Shaping a nanobody against a Streptomyces lipocalin-like protein

The target was a lipocalin-like domain-containing protein from Streptomyces pathocidini, possibly just one domain of it.

Target sequence: MMVLSAAQLVGTWTLETVTVTRPGSTITLRNPDVSGMLCYSPDHHLLAMIRLSKAPPAAGSFPLPEFIAYAGCAAISGDQIECRVQIGSDRALVGSVQTRMAVLRDHQLHLSTSYMESEAVLTWRKAAS

The site took in a proline-rich loop from K54 to E66, a short helical stretch from R91 to L93, and strand residues including I68, Y115 and S118. The binder was a 121-residue nanobody, numbered here sequentially along its chain.

Starting design: EVQLVESGGGLVQPGGSLRLSCAASGRTDRIGQMGWFRQAPGKGRELVASIRWSSDSTYYPDSVEGRFTISRDNAKRMVYLQMNSLRAEDTAVYYCAAKGYSNFFGEVDYWGQGTQVTVSS

Folding the sequences together gives this model.
Amino acid sequence: MMVLSAAQLVGTWTLETVTVTRPGSTITLRNPDVSGMLCYSPDHHLLAMIRLSKAPPAAGSFPLPEFIAYAGCAAISGDQIECRVQIGSDRALVGSVQTRMAVLRDHQLHLSTSYMESEAVLTWRKAAS
Amino acid sequence: EVQLVESGGGLVQPGGSLRLSCAASGRTDRIGQMGWFRQAPGKGRELVASIRWSSDSTYYPDSVEGRFTISRDNAKRMVYLQMNSLRAEDTAVYYCAAKGYSNFFGEVDYWGQGTQVTVSS
């Protein structure tokens, strides 16, 4: 496992997949059912925009949001990225701290988060310059 | 915590209509999304309508699209499900459900007790 550095994160990343795992259910969405862009700047700001196609929710669950966007100051600590959200697509995002576990593997950035017994893993690839 | 109380279930003939109500009480300021699920015998809980508390964004599965309508009344802290053109396959226990605004995964944080809807001749 490689320790993620800020220099490795700097730049623009495009979203390849979203995998949501919950008890008894795993859904993976990819282009054209997802699209997204994530930018991390040298001055430690993160901007993320994610679009998901409307999809049937897993049994016993609400649907995933179709659009998520947020931006704020972000820091890397070990294998975690923490973003203090200044602006977001949902009022609940503003003022929150969004924490992601980050793994850089095979030129892909894997960002994951969890809630209760659910996990989401977003796979990003550095945009061609 | 949040408590959800359903009402309005009952027996109805095919082609008929029912309106379900859900009263939310407690820490309702933390609700981000509400909706209705149903469970027929031997099946899992299926979402039939949802509405985001911060917007008018709604969701319906194909099985009820055009027949069911979710709505809310913020002043009364109520959520409604208008069910029209009911069919035998709509027979189920209907549950009001809610999730908090910081829950992006869709897991249900709060369930009501359920109300029976029976569509039968």
């Amino acid at each position: 496992m490689m320790v993620l550095s800020a220099a490795q994160l700097v730049g623009t990343w495009t979203l390849e997949t979203v995998t949501v795992t919950r008890p008894g259910s795993t859904i993976t969405l990819r282009n054209p059912d997802v699209s997204g862009m994530l930018c991390y700047s040298p001055d430690h700001h993160l901007l993320a925009m994610i679009r998901l196609s409307k999809a049937p929710p897993a049994a016993g669950s609400f649907p995933l949001p179709e659009f998520i966007a947020y931006a704020g100051c972000a820091a890397i600590s070990g294998d975690q990225i923490e973003c203090r959200v200044q602006i977001g697509s949902d009022r609940a995002l503003v003022g929150s701290v969004q924490t992601r576990m980050a793994v850089l593997r095979d030129h892909q950035l894997h960002l994951s988060t969890s809630y209760m017994e659910s996990e989401a893993v977003l796979t990003w690839r550095k945009a061609a310059s | 915590e949040v408590q959800l109380v359903e009402s309005g279930g009952g027996l109805v003939q095919p082609g008929g209509s029912l309106r379900l109500s859900c009263a939310a009480s407690g820490r309702t300021d933390r609700i981000g999304q509400m909706g209705w699920f149903r469970q027929a015998p031997g099946k899992g809980r299926e979402l039939v309508a949802s509405i985001r508390w911060s917007s008018d964004s709604t969701y319906y599965p194909d099985s009820v699209e055009g027949r069911f309508t979710i709505s809310r009344d913020n002043a009364k802290r109520m959520v409604y499900l208008q069910m029209n053109s009911l069919r035998a396959e709509d027979t189920a226990v209907y549950y009001c459900a809610a999730k908090g605004y910081s829950n992006f995964f869709g897991e249900v944080d709060y369930w009501g007790q359920g109300t029976q809807v029976t569509v039968s001749s």

All structures and binding effects were computed, and none was tested by experiment.

At the start, the binder's Q33, F37, L47, S50, A97, K99 and V108 gathered around the target's F62, while its CDR3 loop reached toward L93 and Y115. Each round edited the best design so far and was compared with it.

Round one made the replacements D29S/Q33E/D109E, and predicted binding was stronger. Binder position 29 in CDR1 made no lasting contact either way, and E33 lay against the target's F62 as glutamine had. In CDR3, E109 kept the hydrogen bond to the target's Y115 and added packing against Y115 and M116, plausibly through its extra methylene. The binder's S54 also gained a hydrogen bond to the target's D90. No single replacement could take the credit, and all three were carried forward.

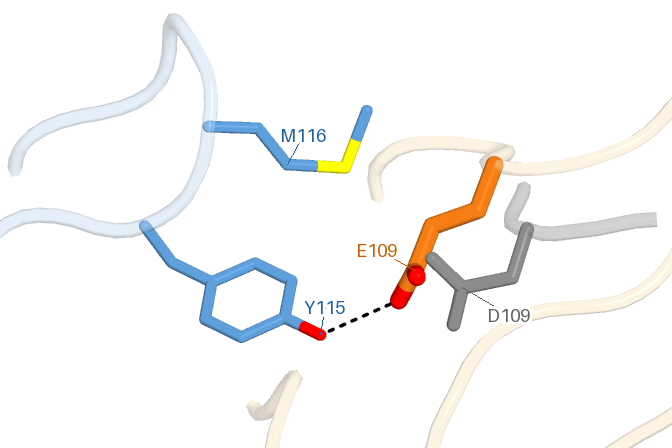
D109E beside the target's Y115 and M116, with the old side chain gray, the new one orange and target residues blue. The close-ups each come from a single predicted structure, whose polar contacts are dashed; the description keeps to bonds found in a majority of the models.

Round two tried A97F/V108L, and computed binding went down sharply. Both CDR3 residues had rested against the target's F62, and the variant could not be placed reliably on the target. Larger side chains may have crowded the space that ring needed. The pair was dropped.

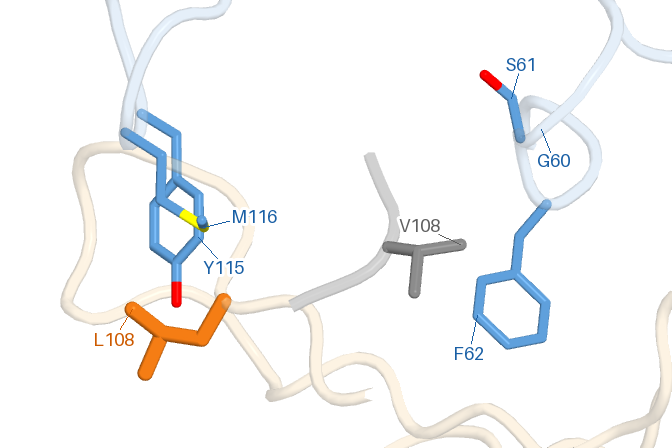
V108L laid onto the earlier pose, near the target's G60, S61, F62, Y115 and M116.

In round three, R52L/S55D was predicted to be harmless. In CDR2, R52 had only grazed the target's P63, P65 and D90, and S55 its R91. Neither new residue held a contact, so there had apparently been little to lose. The best design so far stood.

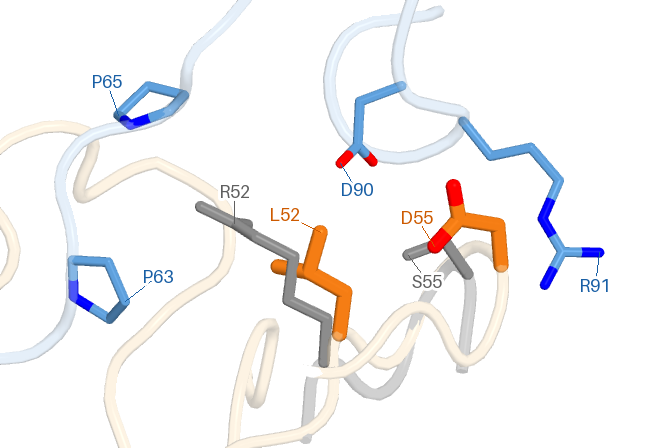
R52L/S55D with the target's P63, P65, D90 and R91.

Round four brought N103F/E109D, which left predicted binding about level. Binder position 103 traded the target's Y115 for the hydrophobic I68 and L93, and neighboring F104 shifted from L93 to the target's I50, I68 and L122. Meanwhile, the shorter D109 still bonded to Y115 but lost M116, and the binder's F105 lost a backbone hydrogen bond to the target's R22. Gains and losses may have cancelled, and neither replacement was kept.

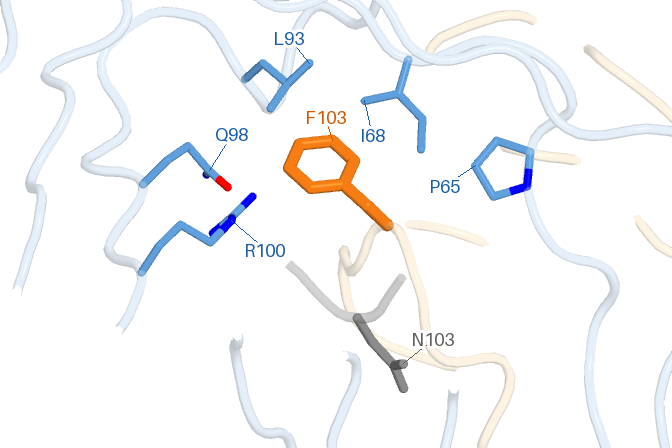
N103F with the target's P65, I68, L93, Q98 and R100, the old binder laid onto the new pose.

With S29D/K99R in round five, the predicted effect was neutral. Binder position 29 again stayed clear of the target, and arginine at 99 lay against the target's F62 as lysine had. Either long, positively charged side chain seemed to serve beside the ring, and the design stayed as it was.

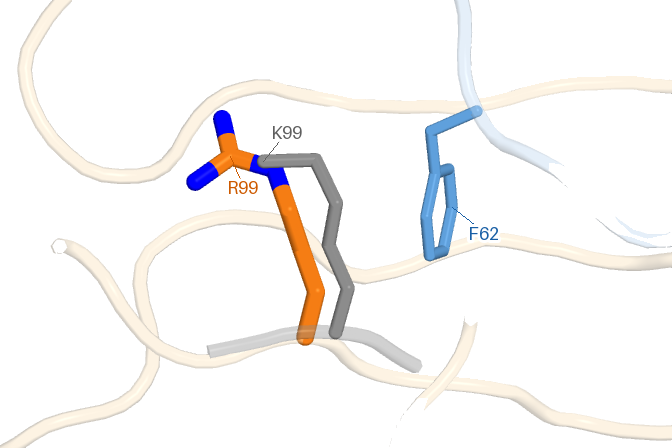
K99R next to the target's F62.

Round six tested S54G/S55A, and computed binding hardly moved. Without its hydroxyl, binder position 54 lost the hydrogen bond to the target's D90 but kept a backbone bond to R91. Position 55 remained peripheral, brushing D90 instead of R91. Both hydroxyls appeared dispensable here, though the serines were retained.

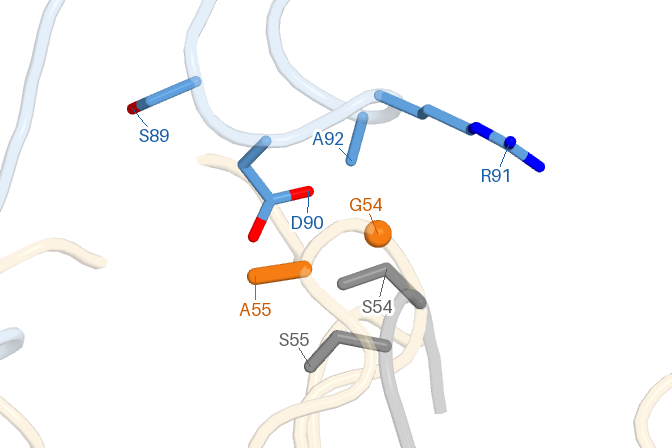
S54G/S55A with the target's S89, D90, R91 and A92.

Round seven, R30Y/F105V, made little predicted difference. Binder position 30 had no stable contact before or after. In CDR3, F105 had spread across the target's T113 to Y115 and S118 to A120. Valine kept Y115, S118, A120 and the backbone bond to R22, and added V20. The large ring therefore looked unnecessary, but the variant was not adopted.

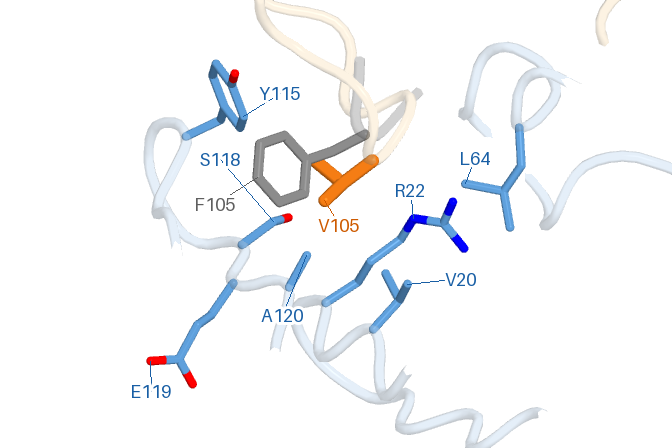
F105V among the target's V20, R22, Y115, S118 and A120.

For F105R/G106R in round eight, predicted binding was essentially unchanged. The binder's R105 touched only the target's Y115 and S118. R106 preserved glycine's backbone bond to F62, lay along F62, P63 and L64, and added a hydrogen bond to the P63 backbone. These gains perhaps offset losses, including the binder's A97 contact with F62. Neither arginine was kept.

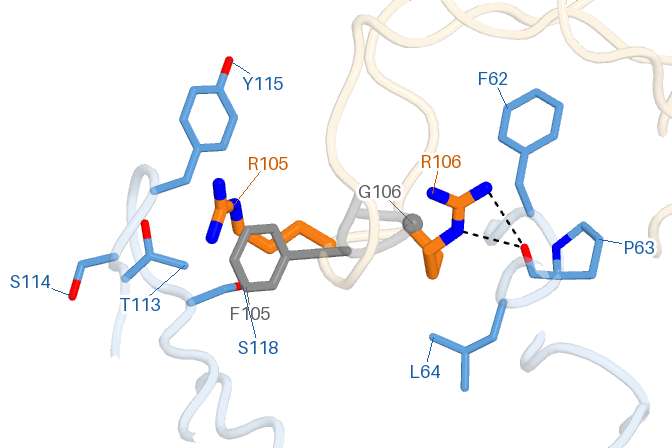
F105R/G106R with the target's F62, P63, L64, Y115 and S118.

Round nine introduced N103L/F105G, which was predicted to strengthen binding. The binder's L103 left the target's Y115 for I68 and L93, a natural match for an oily side chain, while G105 only skimmed R22, Y115 and S118. In the framework, Y60 gained a backbone hydrogen bond and E65 a salt bridge, both with the target's K54. Phenylalanine at 103 had reached the same patch without net benefit, so leucine's shape or a resettling of the loop around glycine may have mattered. Both replacements went forward.

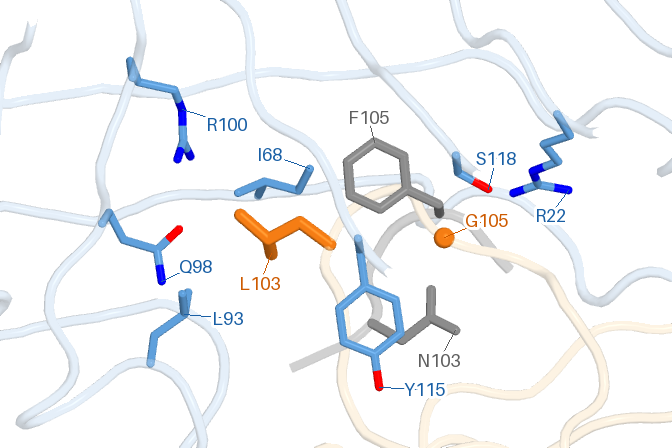
N103L/F105G with the target's R22, I68, L93, Y115 and S118.

In round ten, G35T/Y59F/S102T had a strongly negative predicted effect. The binder's G35 had sat just within reach of the target's F62, its Y59 against K54, P57 and P63, and its S102 against Y115. No dependable pose emerged afterward. Threonine at 35 might have intruded on F62, but the other replacements could not be cleared. All were discarded.

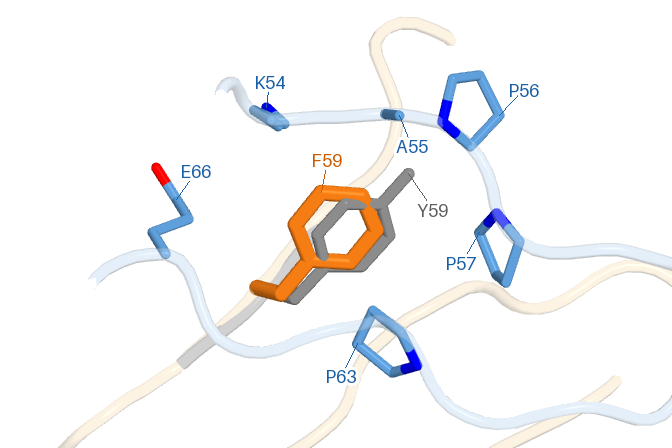
Y59F laid onto the earlier pose, near the target's K54, P57, P63 and E66.

Round eleven paired G35F/Y101F, and predicted binding was far weaker. The binder's Y101 had covered the target's D90, A92 and L93, and the modeled complex now became too uncertain to read. Phenylalanine at 101 removed only a hydroxyl, whereas at 35 it put a whole ring near the target's F62, making that the likelier culprit. The pair was set aside.

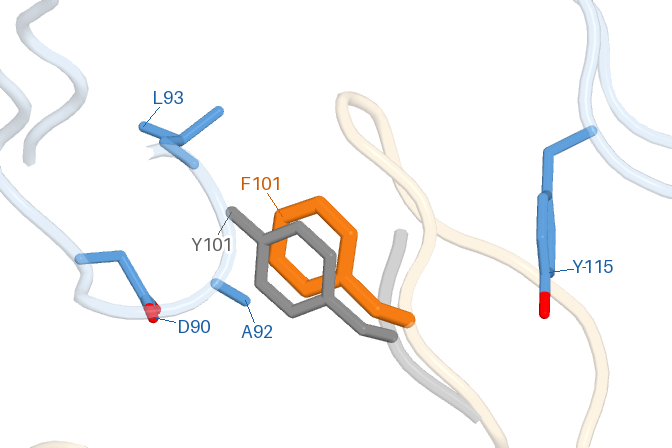
Y101F laid onto the earlier pose, near the target's D90, A92, L93 and Y115.

Round twelve combined S54D/G105E/G106L and was predicted to be very harmful. The binder's D54 lost serine's bond to the target's D90 but formed a salt bridge with R91 and a bond to the A92 backbone. E105 leaned on the target's Y115, and L106 on V20 and L64, keeping its backbone bond to F62. However, the binder lost the E65 salt bridge to K54, the S102 contact with Y115 and an F104 backbone bond to R22. Those losses may have contributed, though the contacts did not clearly explain so large a fall. Nothing was kept.

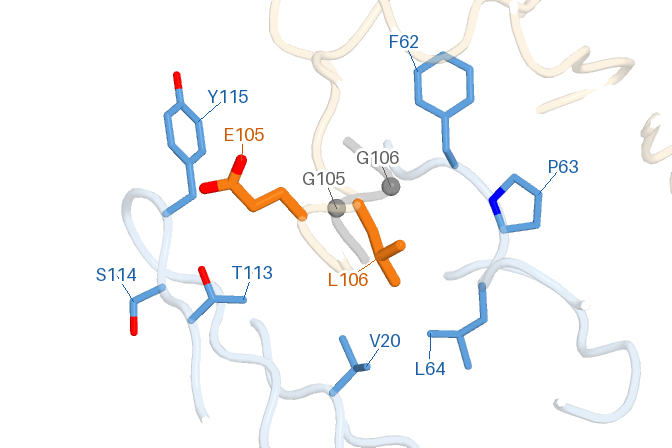
G105E/G106L with the target's V20, F62, L64 and Y115.

With S55G/E109D in round thirteen, computed binding went down. Binder position 55 lost its faint touch on the target's D90, and D109 again held Y115 but not M116. The binder's S54 bond to D90 and the Y60 and E65 links to K54 also disappeared. Since D109 had been tolerated alongside N103F, its shorter reach was probably only part of the story. The pair was rejected.

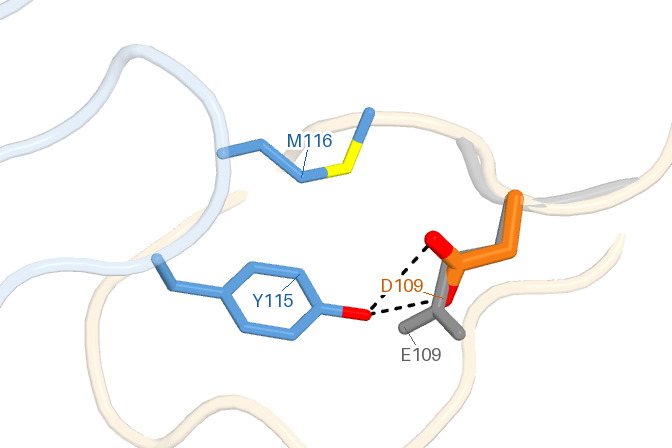
E109D with the target's Y115 and M116, the old binder laid onto the new pose.

Round fourteen, G35E/W53F, was predicted to weaken binding greatly, and left no trustworthy pose. The binder's W53 had bonded to the target's R91 through its backbone, which phenylalanine could in principle also do. Suspicion thus fell again on filling the space at binder position 35 beside the target's F62, although that change was never tested alone. Both were dropped.

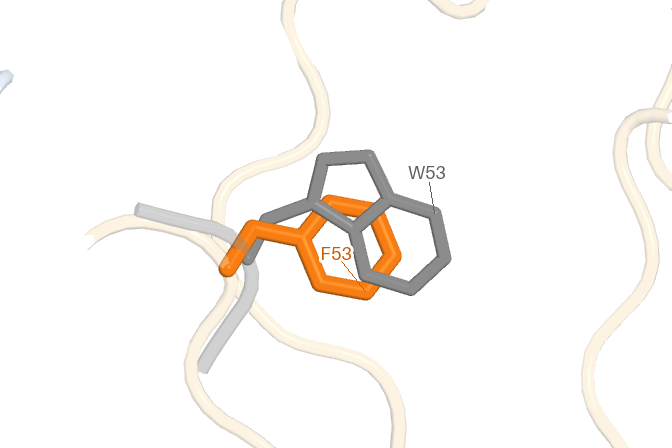
W53F laid onto the earlier pose, with no target residue close enough to draw.

Round fifteen made S54D/G100N, and the predicted effect was positive. The binder's D54 gave up serine's hydrogen bond to the target's D90, packed against D90 and R91, and bonded to the backbone of R91 and A92. Aspartate often caps the start of a helix in this way. The binder's Y101 gained a hydrogen bond to D90, while N100, like glycine, only brushed the target's Y115. Both were kept. The contacts pointed to D54, without isolating it, and suggested that round twelve's trouble lay with its CDR3 replacements or the combination.

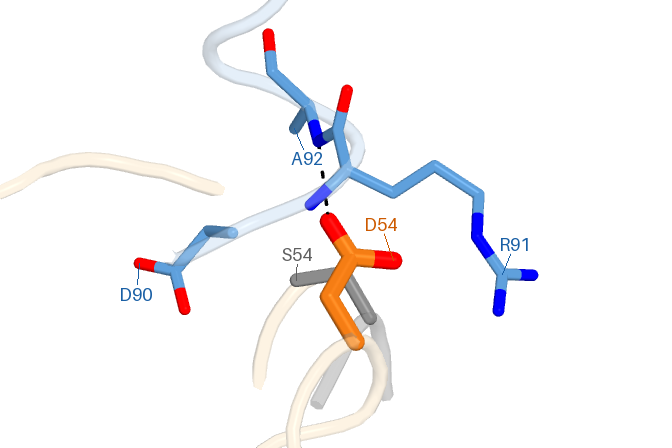
S54D with the target's D90, R91 and A92.

That design was the best overall. It carried D29S/Q33E/S54D/G100N/N103L/F105G/D109E, and its predicted binding was far stronger than at the start, with a confidently modeled interface.

Final design: EVQLVESGGGLVQPGGSLRLSCAASGRTSRIGEMGWFRQAPGKGRELVASIRWDSDSTYYPDSVEGRFTISRDNAKRMVYLQMNSLRAEDTAVYYCAAKNYSLFGGEVEYWGQGTQVTVSS

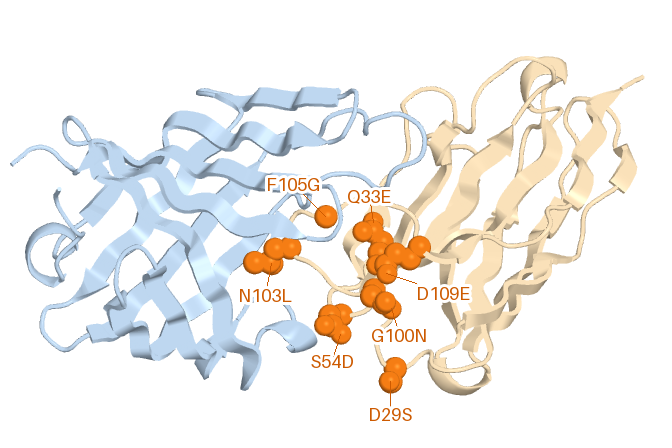
The final complex, with the target pale blue, the binder pale orange and side chains that differ from the start as orange spheres.

Above all, the predictions favored a snug cradle for the target's F62, lined by binder positions 33, 37, 47, 50, 97, 99 and 108, with a backbone bond from 106. They favored hydrophobic L103 and F104 against the target's I68 and its neighbors, and aromatic Y59 and Y101 against the proline-rich loop and the helix. Around these, the preferred polar groups were the binder's D54 at the helix backbone, E65 opposite the target's K54, E107 bonding to S118, and E109 reaching Y115 and M116. Position 105 needed no large side chain. With the caution that replacements always came in groups, the predictions argued against G105E/G106L together, any side chain at 35, and enlarging 97 and 108 together beside the target's F62.